The binder covered a surface of a Bacillaceae two-component response regulator that ran from a helix near the N terminus, across neighbouring loops, to a helix and strands near the C terminus. Exposed hydrophobic side chains lay there among acidic and basic ones. All structures were predicted, and every change in binding was a computer's assessment of those structures, not a measurement.

Target sequence: MQNPMYNVLIVEDDFRVAEITKGFVEKVDGFNVIGLCKTGAETESFLFNLNETTPDLILLDVYIPDVNGLDLFWKIRENLHQVDIVMITAAKEVYTIEEALRGGIFDYIVKPVDFNRFKRTLDTFKDQRGSLSSKEKLNQEEIDLLTRAQSPSQSAALVEQEQLPKGIDSITLDKVKNILSLHSDTGITASSLGEAVGISRSTARRYLEYLVSISEARAELSYGDVGRPERLYISNK

Starting design, a minibinder of 74 residues with three helices: SRRLERRRERRLDEAMNRFLNPREGDDEDEMMDEMLRIMFAPLGQEDLPEFRVDTERDRELREQFLQFLAAYSN

Each step made substitutions in the template, the best design up to that point, and was judged against it.

Step 1 made p.Phe65Ser in the binder's third helix, where the phenylalanine had rested on target Ile20. This was predicted to be very harmful. The variant could not be placed reliably on the target, probably because a small polar serine could not cover the isoleucine as the ring had. The template was unchanged.

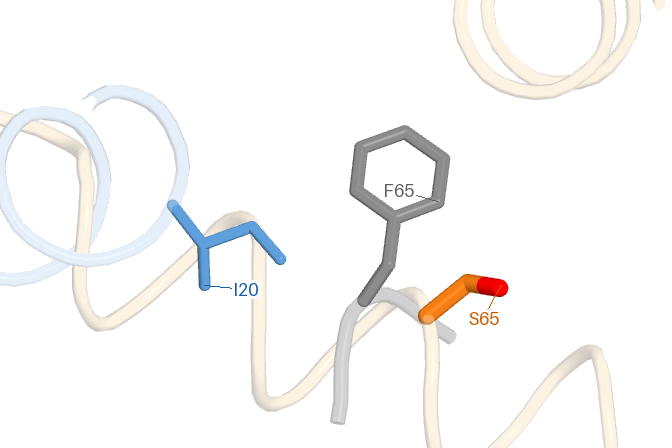
The p.Phe65Ser variant laid onto the earlier pose near target Ile20, with the old side chain gray, the new one orange and target residues blue. Dashes in these pictures mark polar contacts in a single prediction; the text goes by what most predictions agree on, which may be fewer bonds.

Step 2 combined p.Met39Leu/p.Phe68Tyr. Met39, in the second helix, had lain against target Arg16 and formed a backbone hydrogen bond to it, while Phe68, in the third, had covered target Gly23 and Phe24. The pair was predicted to be strongly harmful and was dropped. No dependable pose emerged, and this step alone could not separate the two effects.

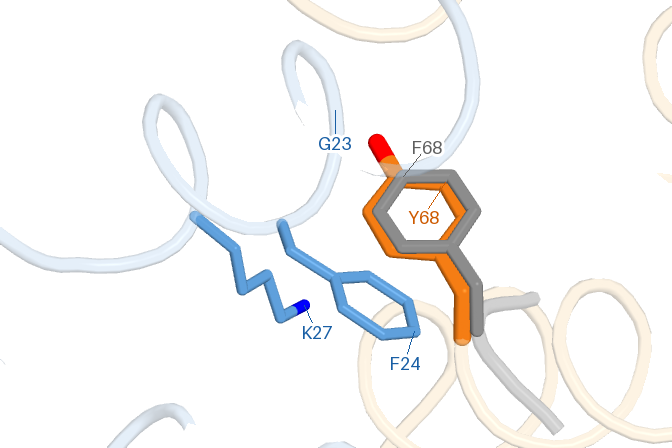
The p.Phe68Tyr substitution beside target Gly23, Phe24 and Lys27.

Step 3 introduced p.Asp13Arg in the first helix. The aspartate had formed a salt bridge with target Lys22 but also pressed against the similarly charged target Glu19. The substitution was predicted to be helpful and entered the template. Arg13 paired with Glu19, so the gain likely came from turning repulsion into attraction. The pose also shifted, bringing binder Met16 onto target Glu19 and binder Leu36 and Phe40 onto target Leu221, while binder Glu28 lost its bridge to target Arg206.

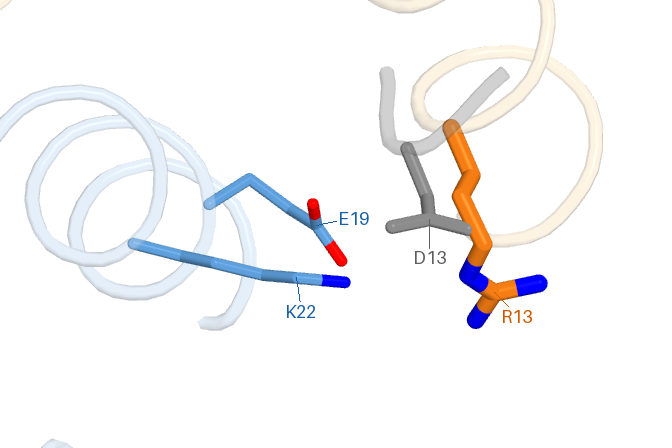
The p.Asp13Arg substitution with target Glu19 and Lys22.

Step 4 altered the third helix with p.Leu61Val/p.Ala71Ile. Leu61 had touched target Arg16 and Val17, and Ala71 had made a backbone hydrogen bond to target Lys27. Predicted to be very helpful as a pair, both were carried forward. In a shifted pose, Val61 stayed on Arg16, and Ile71 kept the hydrogen bond while settling against target Phe24, Lys27 and Phe115. Better filling of that aromatic patch was a plausible reason, although neither substitution was tested alone.

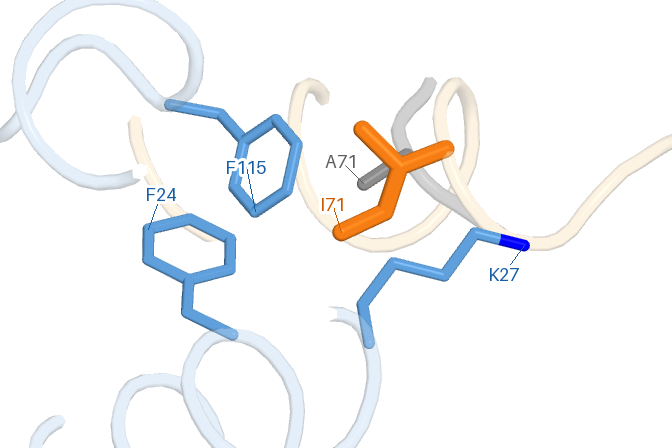
The p.Ala71Ile substitution among target Phe24, Lys27 and Phe115, with the old binder laid onto the new pose.

Step 5 made p.Leu20Ile/p.Arg62Lys. Binder Leu20, in the first helix, had only grazed target Glu26, and Arg62, in the third, had leaned on target Val212. The combination was predicted to be helpful, and the variant became the template. The new isoleucine remained peripheral, whereas Lys62 lay against target Glu209 and formed a salt bridge with it, despite the nearby positive charge of target Arg231. Binder Glu60 also reached target Pro112. The bridge may have contributed, but its effect was not isolated.

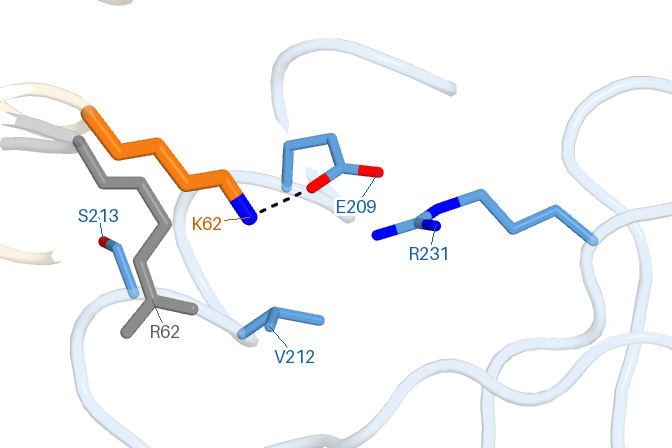
The p.Arg62Lys substitution with target Glu209, Val212, Ser213 and Arg231.

Step 6 paired p.Arg8Pro/p.Phe40Ile. Arg8, in the first helix, had contacted target Phe15, and Phe40, in the second, had brushed target Arg16. The result was predicted to be very harmful and was set aside. Pro8 still met Phe15 and Ile40 reached target Leu221, but among other rearrangements, binder Pro49, Phe51 and Lys62 lost their packing against target Pro229, Arg231 and Glu209, respectively. Proline lacks the backbone amide hydrogen that a helix uses and may have strained this one, though removing the ring at position 40 could also have mattered.

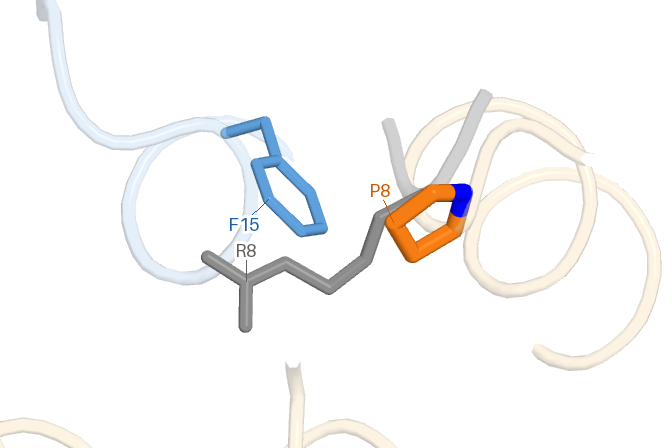
The p.Arg8Pro substitution next to target Phe15.

Step 7 tried p.Arg13Met/p.Val61Ser, where the arginine had bridged to target Glu19 and the valine had sat against target Arg16. Together they were predicted to be severely harmful, and neither was kept. No trustworthy pose was found. Loss of the charge pair, loss of nonpolar packing, or both could have been responsible.

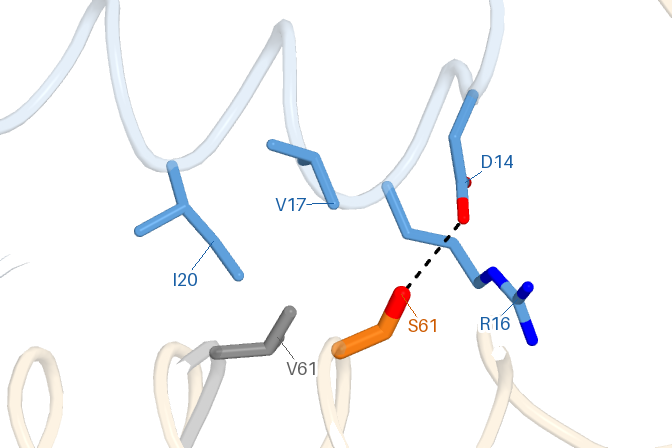
The p.Val61Ser substitution with target Asp14, Arg16, Val17 and Ile20.

Step 8 was p.Arg57Gly in the third helix. The arginine had formed salt bridges with target Asp13 and Asp14 while lying near the positive target Arg16. Its replacement was predicted to be harmless, but brought no gain, so the template stood. Gly57 made no lasting contact. Relief of repulsion may have offset the lost bridges.

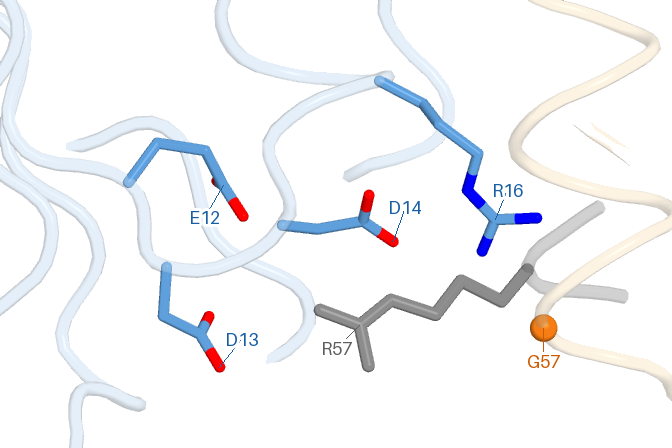
The p.Arg57Gly substitution near target Glu12, Asp13, Asp14 and Arg16.

Step 9 joined p.Lys62Arg/p.Tyr72Glu. Lys62 had paired with target Glu209, and Tyr72, at the end of the third helix, had lain over target Gly23 and Lys27, hydrogen bonding to their backbone. This was predicted to be harmful and was not adopted. Arg62 lost the bridge but stayed near target Arg231, Glu72 only skimmed target Lys27 and Lys166, and binder Ile71 lost its backbone hydrogen bond. Either substitution could have accounted for the decline.

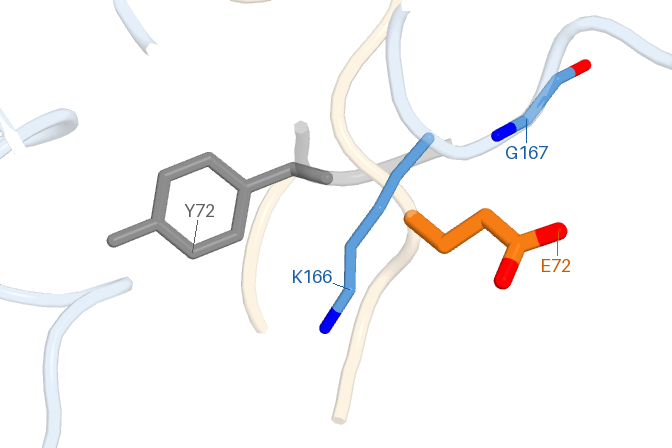
The p.Tyr72Glu substitution with target Lys166 and Gly167, the old binder laid onto the new pose.

Step 10 made p.Pro49Leu/p.Arg57Lys. Pro49, in a binder loop, had touched target Pro229, and Arg57 had engaged target Asp13 and Asp14. The pair was predicted to be harmless, leaving the template as it was. Leu49 still met Pro229 and Lys57 still bridged to Asp14, so the replacements apparently did similar jobs.

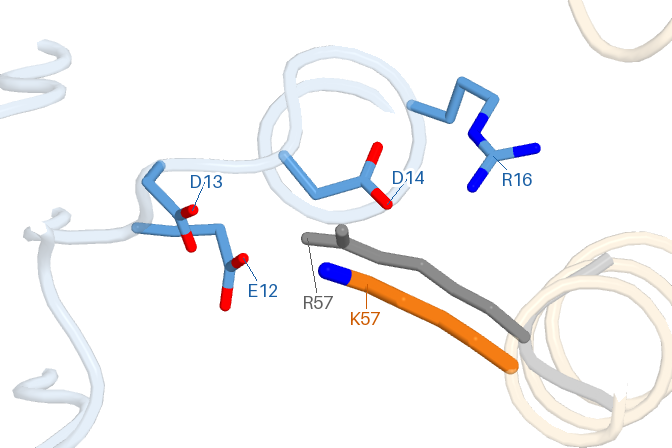
The p.Arg57Lys substitution beside target Glu12, Asp13, Asp14 and Arg16.

Step 11 placed p.Glu28Ser in the second helix, where the glutamate had hydrogen bonded to target Ser202. It was predicted to be neutral and was not retained. Ser28 had no stable partner, binder Asp29 let go of target Arg201, and binder Met32 left target Arg205. This largely polar region therefore seemed to contribute little.

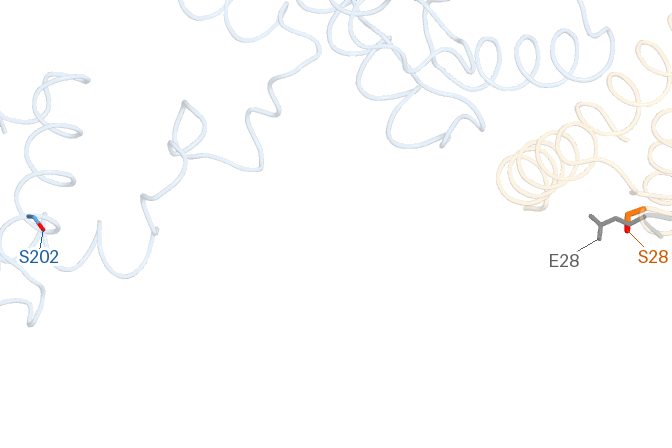
The p.Glu28Ser substitution near target Ser202.

Step 12 tested p.Glu50Ala at a loop position that had rested against target Leu221. The change was predicted to be harmless, and the template stayed. Ala50 made no persistent contact, suggesting that the glutamate's packing was dispensable.

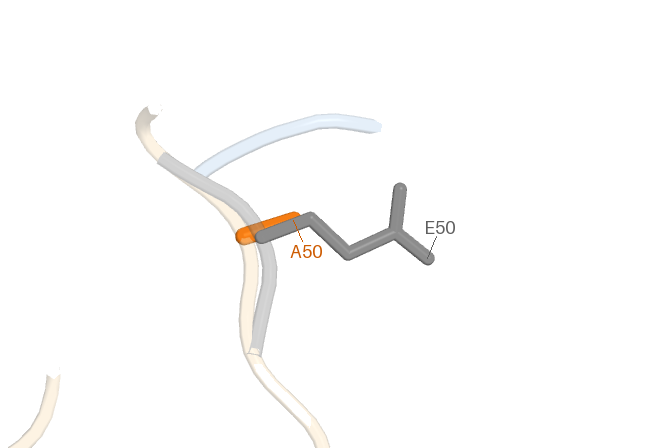
The p.Glu50Ala substitution, with the old binder laid onto the new pose and no target residue close enough to draw.

Step 13 made p.Met39Leu alone, replacing the methionine that lay against target Arg16. It was predicted to be harmless, without displacing the template. Leu39 preserved both the packing and the backbone hydrogen bond. This pointed to Tyr68 as the problem in step 2, perhaps through a hydroxyl crowded against the target helix, although the template had changed since. The packing lost by binder Pro49, Phe51 and Lys62 in step 6 was lost here too, so it was unlikely to explain that earlier result.

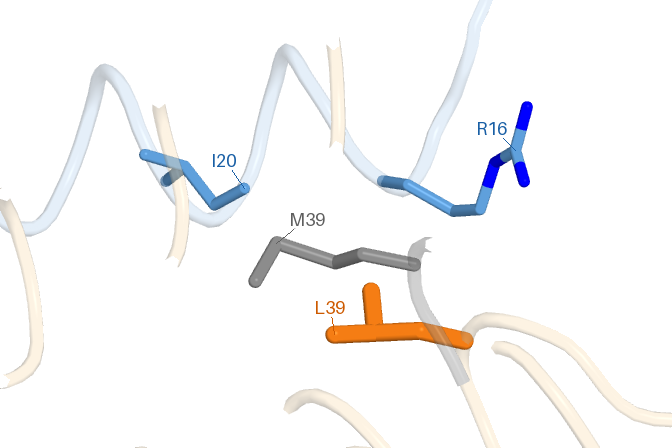
The p.Met39Leu substitution with target Arg16 and Ile20.

Step 14 combined p.Lys62Gln/p.Ala70Glu in the third helix. Lys62 had bridged to target Glu209, and Ala70 had touched target Lys166. The net effect was predicted to be neutral, and neither was carried forward. Gln62 hydrogen bonded to Glu209, while Glu70 scarcely reached Lys166. An uncharged polar contact thus appeared able to stand in for the salt bridge, whereas arginine at position 62 had made neither.

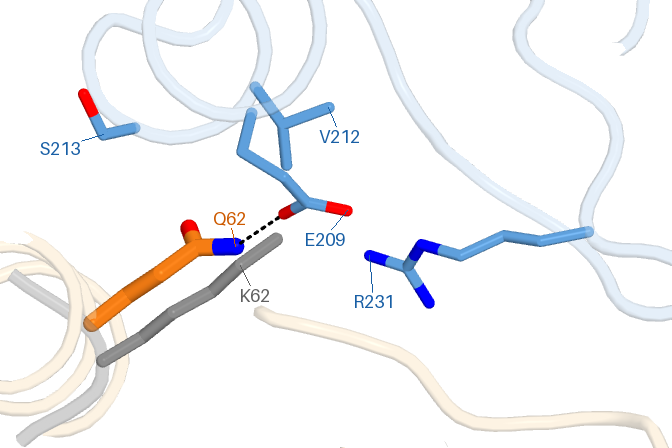
The p.Lys62Gln substitution among target Glu209, Val212, Ser213 and Arg231.

Step 15 introduced p.Glu9Leu in the first helix, where the glutamate had lain on target Phe15 and paired with target Lys38. The exchange was predicted to be harmless, and the template was kept. Leu9 contacted target Phe15 and Glu19, so added packing may have balanced the missing bridge.

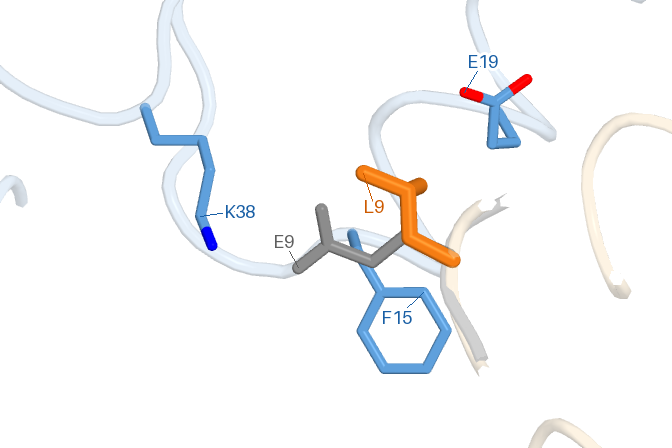
The p.Glu9Leu substitution with target Phe15, Glu19 and Lys38.

Step 16 made p.Glu50Ala/p.Val61Asp, at positions that had touched target Leu221 and Arg16, respectively. The pair was predicted to be very harmful and was discarded. Ala50 again had no regular partner, and Asp61 bridged to Arg16 but sat close to the negative target Asp14. Since p.Glu50Ala alone had been neutral on this template, the aspartate was the likely cause. Repulsion and the loss of a nonpolar side chain probably outweighed the new bridge.

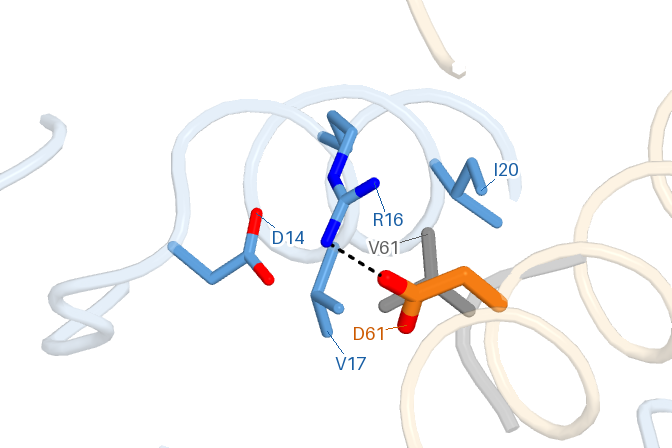
The p.Val61Asp substitution beside target Asp14, Arg16, Val17 and Ile20.

The best design overall was the template from step 5, carrying p.Asp13Arg/p.Leu20Ile/p.Leu61Val/p.Arg62Lys/p.Ala71Ile. Together these substitutions were predicted to be very helpful relative to the start, and the interface was modelled with confidence.

Its sequence: SRRLERRRERRLREAMNRFINPREGDDEDEMMDEMLRIMFAPLGQEDLPEFRVDTERDREVKEQFLQFLAIYSN

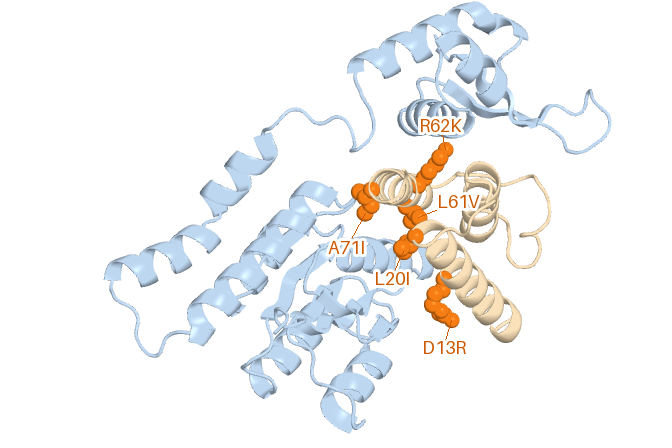
The whole final complex, with the target pale blue, the binder pale orange and side chains that differ from the start as orange spheres.

The predictions favored a binder whose third helix laid hydrophobic side chains along the target's N-terminal helix: valine at binder position 61 against target Arg16, phenylalanines at 65 and 68 over target Ile20 and Gly23, and isoleucine at 71 against target Phe24 and Phe115. Around these, they favored arginine at 13 opposite target Glu19, lysine or glutamine at 62 for target Glu209, and tyrosine at 72 beside target Lys27. Of these positions, only 13 and 65 were tested singly, so the other preferences were inferred from pairs. Binder positions 9, 28, 39, 49, 50, 57 and 70 tolerated the replacements tried. The choices to avoid were serine at 65, aspartate at 13 or 61 beside the target's acidic residues and, less certainly, serine at 61, tyrosine at 68, glutamate at 72 and proline within the first helix.